Scientist: A phenylalanine on a loop of xanthine phosphoribosyltransferase sits amid the site this antibody Fv faces, flanked by charged residues.

The target: MYDKNFVSMDQMPVIVSDLVSDIDEAGISPKVIIAISKGGLIPATMISYYYDCPIVTYDPVEDCFSTNNDISSECIIVDDVIDTGNTVNSVISLLEDEFFFTKEDISRIRVASIFATRNNTIVDFYHDEISYHDSVSFEFKQFI

The starting antibody: VH: QITLKESGPTLVKPTQTLTLTCTFSGFSLSTRGGNVSWIRQPPGKALEWLASILAEDNVDYNPSLKSRLTVTKDTSKNQVVLTMTNMDPVDTATYYCARADKNIFDYWGQGTLVTVSS VL: DIQMTQSPSSLSTSVGDRVTITCRASQDIEKELAWYQQKPGKAPKLLIYDATTLQSGVASRFSGSGSGTDFTFTISSLQPEDVATYFCQQYLARPLTFGQGTKLEIK

Folding the sequences together gives this model.
């Protein structure tokens, strides 16, 4: 009903600009963007253009990447809304088990989203906090 | 039932290129199957990790040797190939391939001694 | 690179004795440490991983302890078949690195 946290298409460049500014301030230069499908694809694509780096899609249903090429510990995992972090943990487990990521590799991984829940501890960069009762809508998901 | 076996020349002259093949069975380089690593041991000295290959030709090389090493795979043959250029007598060692599970080497080949001398 | 330093370099002791070998990392490696046994002319055998966890099929006289930078490997009662070189390996970060080894002998 009411969209306390509505994101228009006009807001996306500003939101992503602020996100990449925060990422740059942290001294992070990603070699690949891992987009959680589908909600993460738009913000991840915009971030990947800013860094001129590859994008790889994670499919949470199949628990796999769109390609195993370009996977690096110097990455940012991107979703639109991160609530529990369960999907991010699934990505990290996949990297650990199949890509032989050391604990040092895992410590380099960064997580970005447009919204994160107030108590979430896994997200490094986000535009705004929400409570789990809040509804969120994105203009880019509302095409007919 | 996991096995690994190294094969290749046992004698190499200085400046030549070494090529070793690891033939393995009982696991794959796919999801949760682990990786294949090359590790060497000079006589009487510490083990030295050379490289690890994962699925999709992702290879991590020891930085001190990266310019001399190439690791490739043939998953249809269950083989991993190590190439090391510009061999020197100090490279004389037993060369092992091993399976690693999260960077711990739980299964090793018997090793092959490679001597580098003129 | 993370340097792994073992002590002592060699050790000679009697059957039935308690053996203690130490391994020090040049930086905090949490519990990302494995111990291996290597008998002359043979490939290494994994004994312990995660600093303290015994590999399946390994005798209970072997144990490990420690975290951070200081680690200890213990044989509670030395057996004749334990004559070997023992070494540690860190896997916190690449390059993966090994200790120089401790040669264990029977008096």
């Amino acid at each position: 009903m009411y969209d306390k946290n509505f994101v228009s298409m006009d807001q996306m460049p500003v939101i992503v600009s602020d996100l990449v500014s925060d990422i740059d301030e942290a001294g992070i230069s990603p070699k690949v963007i891992i987009a959680i499908s589908k909600g993460g694809l738009i913000p991840a694509t915009m971030i990947s253009y800013y860094y001129d780096c590859p994008i790889v899609t994670y499919d949470p249903v199949e628990d796999c990447f769109s390609t195993n090429n370009d996977i690096s510990s110097e990455c940012i995992i991107v979703d639109d809304v991160i609530d529990t972090g369960n999907t991010v943990n699934s990505v990290i487990s996949l990297l650990e088990d199949e890509f032989f990521f050391t604990k040092e590799d895992i410590s380099r991984i960064r997580v970005a989203s447009i919204f994160a829940t107030r108590n979430n501890t896994i997200v490094d960069f986000y535009h705004d906090e929400i409570s789990y009762h809040d509804s969120v809508s994105f203009e880019f998901k509302q095409f007919i | 039932q996991i096995t690994l076996k190294e094969s290749g020349p046992t004698l190499v002259k200085p400046t030549q290129t070494l090529t070793l093949t690891c033939t393995f069975s009982g696991f794959s380089l796919s999801t949760r199957g682990g990786n294949v690593s090359w590790i060497r041991q000079p006589p009487g000295k510490a083990l030295e990790w050379l490289a690890s290959i994962l699925a999709e030709d992702n290879v991590d090389y020891n930085p001190s040797l990266k310019s001399r090493l190439t690791v490739t795979k043939d998953t249809s043959k269950n083989q991993v190939v190590l190439t090391m250029t510009n061999m020197d007598p100090v490279d004389t060692a037993t060369y092992y391939c091993a399976r690693a599970d999260k960077n711990i080497f739980d299964y090793w080949g018997q090793g092959t001694l490679v001597t580098v001398s003129s | 690179d993370i340097q792994m330093t073992q002590s002592p370099s060699s050790l000679s002791t009697s059957v039935g004795d308690r053996v203690t070998i130490t391994c020090r990392a040049s930086q905090d490696i949490e519990k990302e440490l494995a111990w291996y046994q290597q008998k002359p002319g043979k490939a290494p055998k994994l004994l312990i991983y995660d600093a303290t966890t015994l590999q399946s099929g390994v005798a209970s006289r072997f144990s490990g302890s420690g975290s951070g930078t200081d680690f200890t490997f213990t044989i509670s009662s030395l057996q004749p078949e334990d004559v070997a070189t023992y070494f540690c390996q860190q896997y916190l970060a690449r390059p993966l690195t090994f200790g120089q080894g401790t040669k264990l002998e029977i008096k």

Colleague: That is target Phe100. Numbering runs sequentially along each chain, without an antibody scheme. Every structure here is modeled, and every verdict on binding is a prediction drawn from the modeled interface, not a measurement.

Scientist: Call the best design so far the template. Heavy-chain Asn35, in CDR-H1, rests against target Phe100. Is the N35G variant predicted to be a poorer binder?

Colleague: No, a better one, and it becomes the template. Glycine hardly reaches Phe100, but heavy-chain Gly33 gains a backbone hydrogen bond with target Asp97, while heavy-chain Arg32 and Asn58 meet target Leu94 and Phe99, respectively. Removing the side chain may let the loop settle closer.

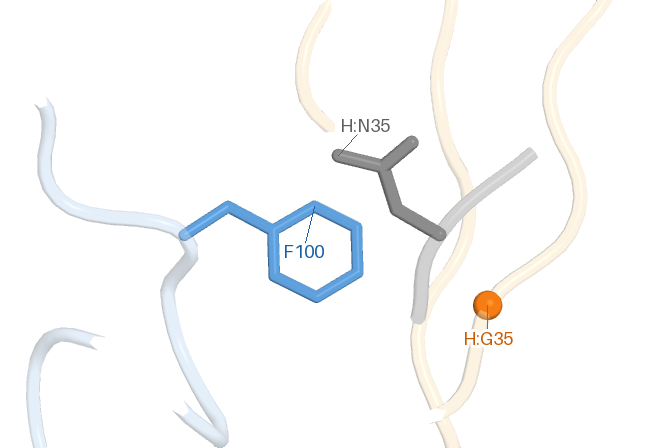
Heavy-chain N35G beside target Phe100, with the old side chain gray, the new residue orange and the target blue. Throughout, dashed lines are the polar contacts of just the one model drawn; the text goes by what most predictions agree on, which may be fewer bonds.

Scientist: Heavy-chain Arg32 forms salt bridges with target Asp63 and Asp97 and leans on Leu94. Will R32H let the antibody engage more strongly?

Colleague: No, far less strongly by prediction, and no reliable pose emerges. Histidine is shorter and mostly neutral, so it probably cannot bridge those carboxylates.

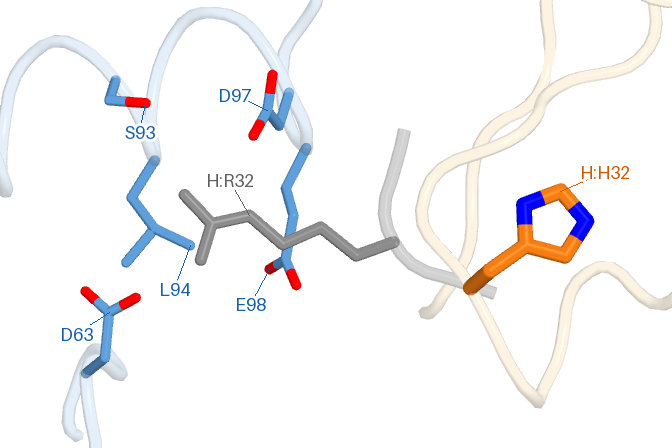
Heavy-chain R32H laid onto the template's pose, near target Asp63, Leu94, Asp97 and Glu98.

Scientist: Weaker or stronger: the antibody with R32Q at that same salt-bridging position?

Colleague: Weaker, in the model. Glutamine makes no lasting contact, and heavy-chain Gly33 loses its bond to target Asp97, although heavy-chain Lys102 now lies against that aspartate. Polarity without charge seems insufficient.

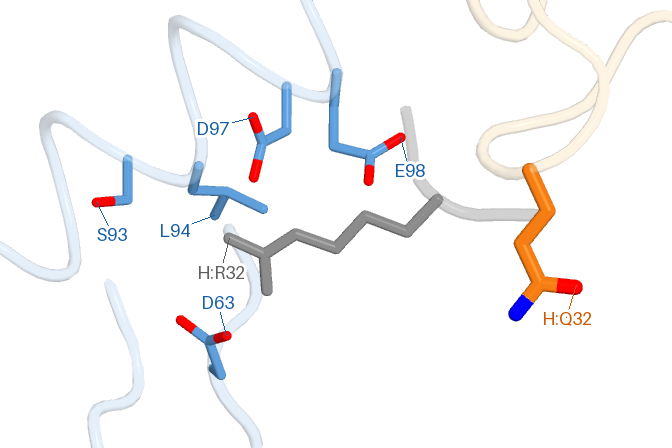
Heavy-chain R32Q near target Asp63, Leu94, Asp97 and Glu98.

Scientist: Light-chain Glu30, in CDR-L1, forms a salt bridge with target Lys103. True or false: the E30V variant binds less tightly than the template.

Colleague: True, it is predicted to bind far less tightly, and its placement is uncertain. Valine cannot offset the lysine's charge, which is the likely cost.

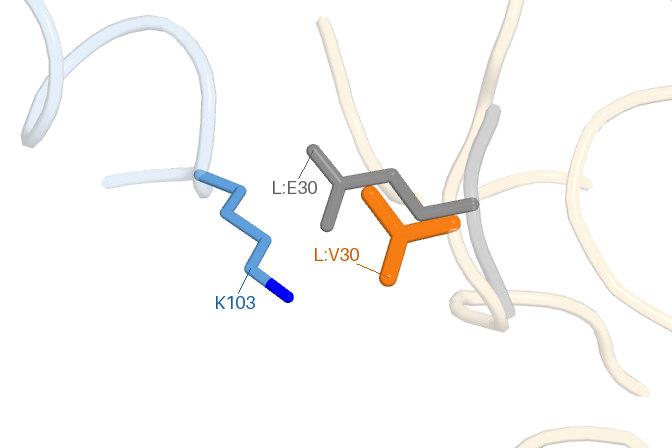
Light-chain E30V laid onto the template's pose, beside target Lys103.

Scientist: Light-chain Glu32 lies against that same lysine and also pairs with its charge. Is the E32Q variant a poorer binder?

Colleague: Yes, a far poorer one by prediction, with no dependable pose. Glutamine keeps nearly the same shape, which points to the negative charge as what matters.

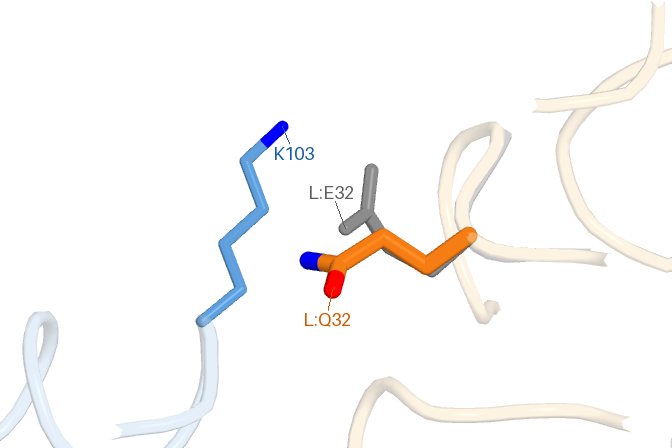
Light-chain E32Q laid onto the template's pose, beside target Lys103.

Scientist: Heavy-chain Gly34, in CDR-H1, only grazes target Phe100. Will G34N make the antibody engage more strongly?

Colleague: No, about as strongly in the model, so glycine stays. Asparagine also just grazes the ring. Heavy-chain Arg32 trades contacts with target Asp63, Leu94 and Asp97 for a salt bridge with Glu98, and heavy-chain Glu56 meets target Phe99. The gains and losses may cancel.

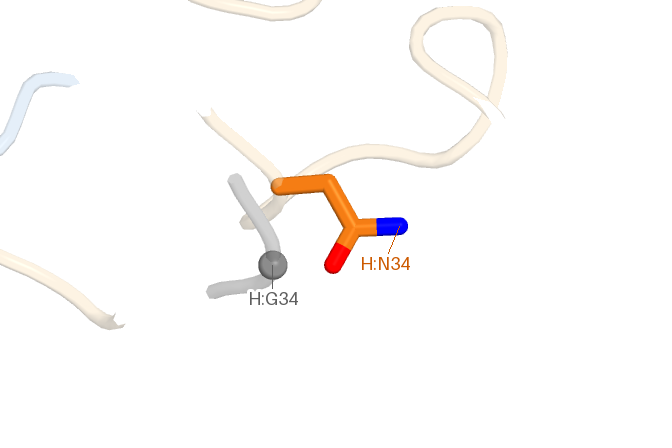
Heavy-chain G34N, with no target residue close enough to draw.

Scientist: Heavy-chain Asn58, in CDR-H2, sits against target Phe99. Weaker or stronger with N58L?

Colleague: Neither, as computed, and the template stands. Leucine covers the same ring. Heavy-chain Arg32 picks up contact with target Glu98 as heavy-chain Leu54 loses it, and heavy-chain Lys102 settles against target Asp97 and Phe100, apparently for no net benefit.

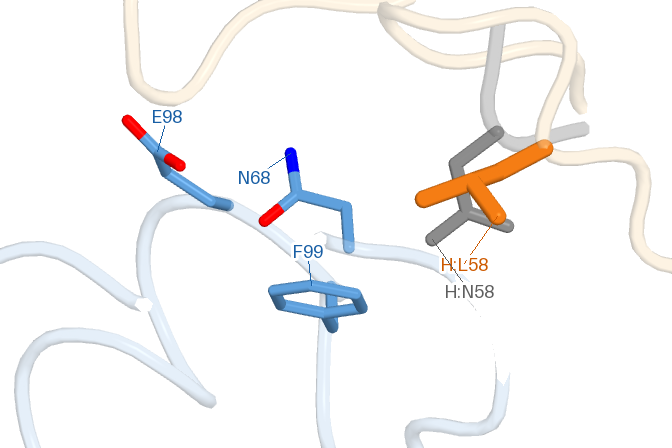
Heavy-chain N58L near target Asn68, Glu98 and Phe99.

Scientist: True or false: N58D, at that same spot against target Phe99, binds less tightly.

Colleague: True, far less tightly by prediction, with no trustworthy pose. Since asparagine and leucine both fit, the trouble is probably charge, with aspartate repelled by nearby target Glu98.

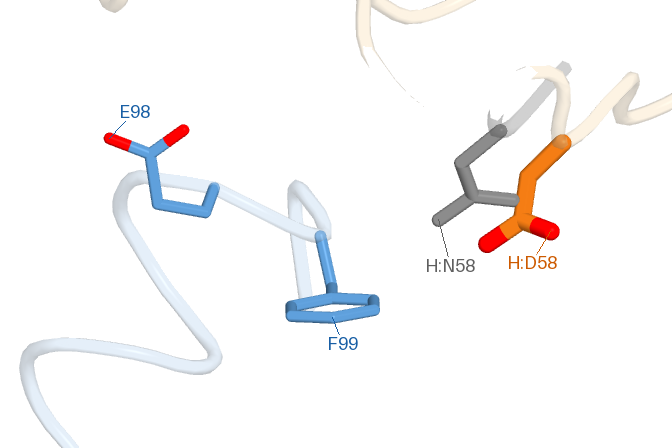
Heavy-chain N58D near target Glu98 and Phe99.

Scientist: Light-chain Arg94, in CDR-L3, hydrogen-bonds to the backbone of target Phe100, rests on Thr102 and forms a salt bridge with Asp105. Is the R94L variant a poorer binder?

Colleague: Yes, it is expected to be far poorer, and the model cannot place it with confidence. Leucine's side chain can supply neither polar interaction, which likely explains the drop.

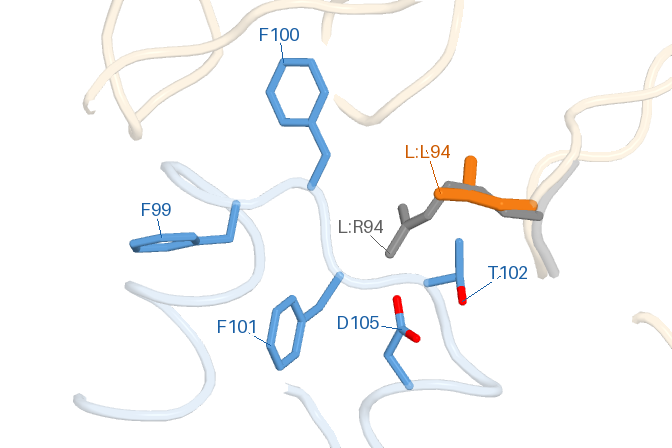
Light-chain R94L laid onto the template's pose, near target Phe100, Thr102 and Asp105.

Scientist: Heavy-chain Glu56, in CDR-H2, just brushes target Asn68. Will the replacement E56N let the antibody engage more strongly?

Colleague: Yes, more strongly by prediction, and it joins the template. Asparagine nestles against Asn68 and hydrogen-bonds to the backbone of target Glu98. Shedding a negative charge beside this acidic stretch may also help.

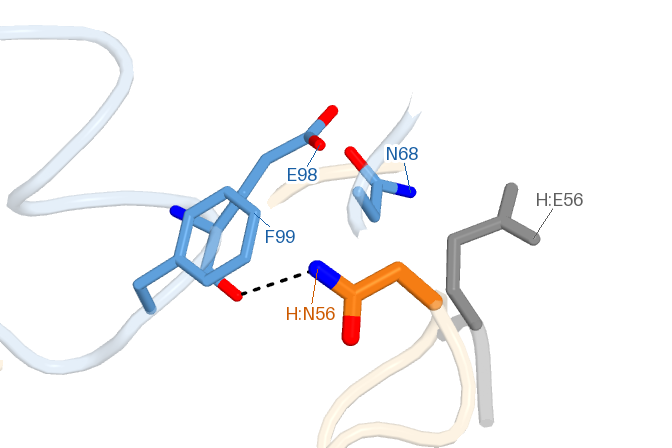
Heavy-chain E56N near target Asn68, Glu98 and Phe99.

Scientist: Heavy-chain Asp60, also in CDR-H2, has only glancing contact with target Phe99 and Phe100. Weaker or stronger with D60L?

Colleague: Stronger, in the model, so this step carries forward. Leucine's contact is just as glancing, though heavy-chain Asn58 gains a hydrogen bond to the backbone of target Asn68. Direct contacts do not explain the gain; perhaps an uncharged neighbor suits the two rings better.

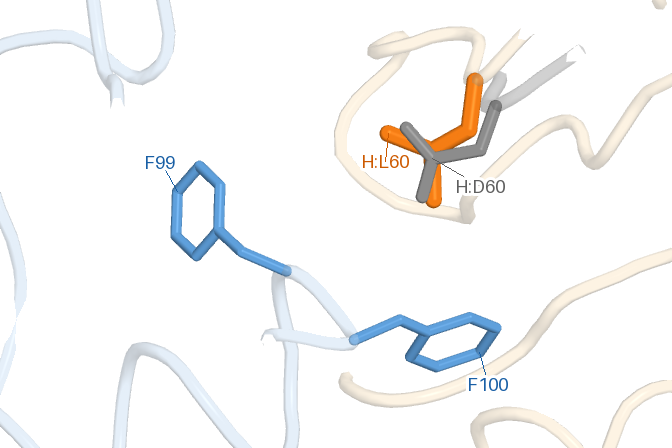
Heavy-chain D60L near target Phe99 and Phe100.

Scientist: Light-chain Ala93, in CDR-L3, touches target Glu104. True or false: the A93Q variant binds less tightly.

Colleague: True, as computed. Glutamine still touches Glu104, but light-chain Leu92 and Arg94 no longer rest on target Lys103 and Thr102, respectively. The larger side chain may nudge the loop away.

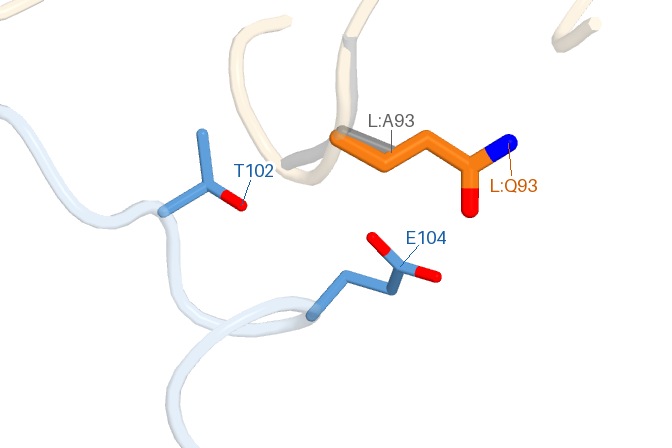
Light-chain A93Q near target Thr102 and Glu104.

Scientist: In this template, heavy-chain Arg32 hydrogen-bonds to the backbone of target Asp63 and lies along Glu98 in a salt bridge. Is the R32W variant a poorer binder?

Colleague: Yes, far poorer by prediction. Tryptophan finds no stable partner. Heavy-chain Asn56 and Asn58 lose contacts with target Asn68, and heavy-chain Ala100 leaves target Phe100. Bulk seems no substitute for a long, positive side chain.

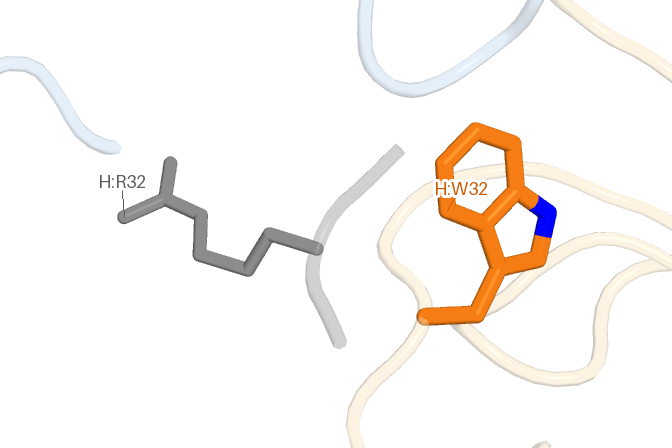
Heavy-chain R32W, with the template laid onto the new pose and no target residue close enough to draw.

Scientist: Heavy-chain Asn58 now bonds to the backbone of target Asn68. Will N58L let this template engage more strongly?

Colleague: No, about as strongly in the model, so asparagine stays. Leucine gives up that bond and only skims target Phe99, while heavy-chain Asn56 slips off target Asn68. The contacts do not explain why these losses cost so little.

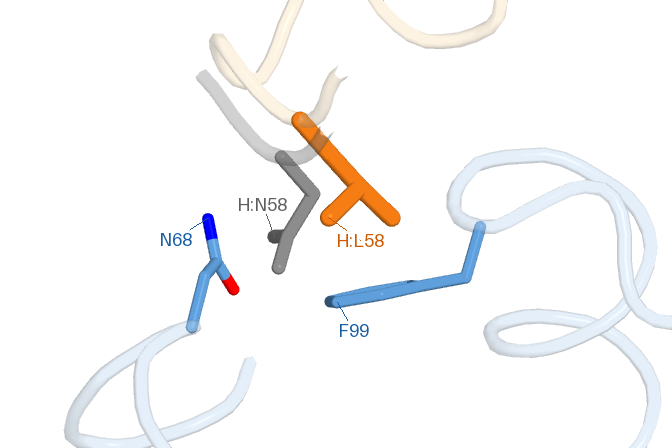
Heavy-chain N58L near target Asn68 and Phe99.

Scientist: Which design ranks highest overall?

Colleague: The one with heavy-chain N35G, E56N and D60L. It is predicted to bind far better than the start, with a confidently modeled interface.

Its sequence: VH: QITLKESGPTLVKPTQTLTLTCTFSGFSLSTRGGGVSWIRQPPGKALEWLASILANDNVLYNPSLKSRLTVTKDTSKNQVVLTMTNMDPVDTATYYCARADKNIFDYWGQGTLVTVSS VL: DIQMTQSPSSLSTSVGDRVTITCRASQDIEKELAWYQQKPGKAPKLLIYDATTLQSGVASRFSGSGSGTDFTFTISSLQPEDVATYFCQQYLARPLTFGQGTKLEIK

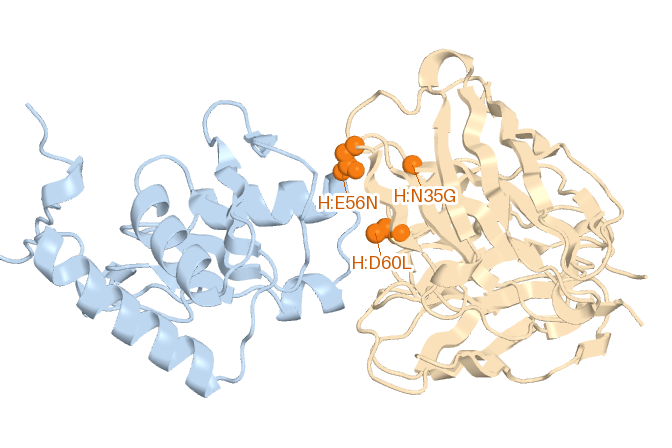
The whole final complex, with the target pale blue, the antibody pale orange and the side chains that differ from the start as orange spheres.

Scientist: What does this target want from a binder?

Colleague: The predictions favor nonpolar cover over target Phe99 and Phe100, here from heavy-chain Leu54, Ala100 and the stem of Lys102, with heavy-chain Asn103 and light-chain Arg94 bonding to the Phe100 backbone.

Around that center, they favor matched charges: heavy-chain Arg32 and Lys102 toward target Asp63, Asp97 and Glu98, and light-chain Arg94 toward target Asp105. Light-chain Glu30 and Glu32 suit target Lys103, although only Glu32 touches it in the final model.

They also favor small residues at heavy-chain 35 and light-chain 93, and uncharged ones at heavy-chain 56, 58 and 60: asparagine at 56, asparagine or leucine at 58, and leucine at 60. They argue against acids at those three positions, extra bulk at light-chain 93, and removing the charge from heavy-chain Arg32 or light-chain Glu30, Glu32 or Arg94.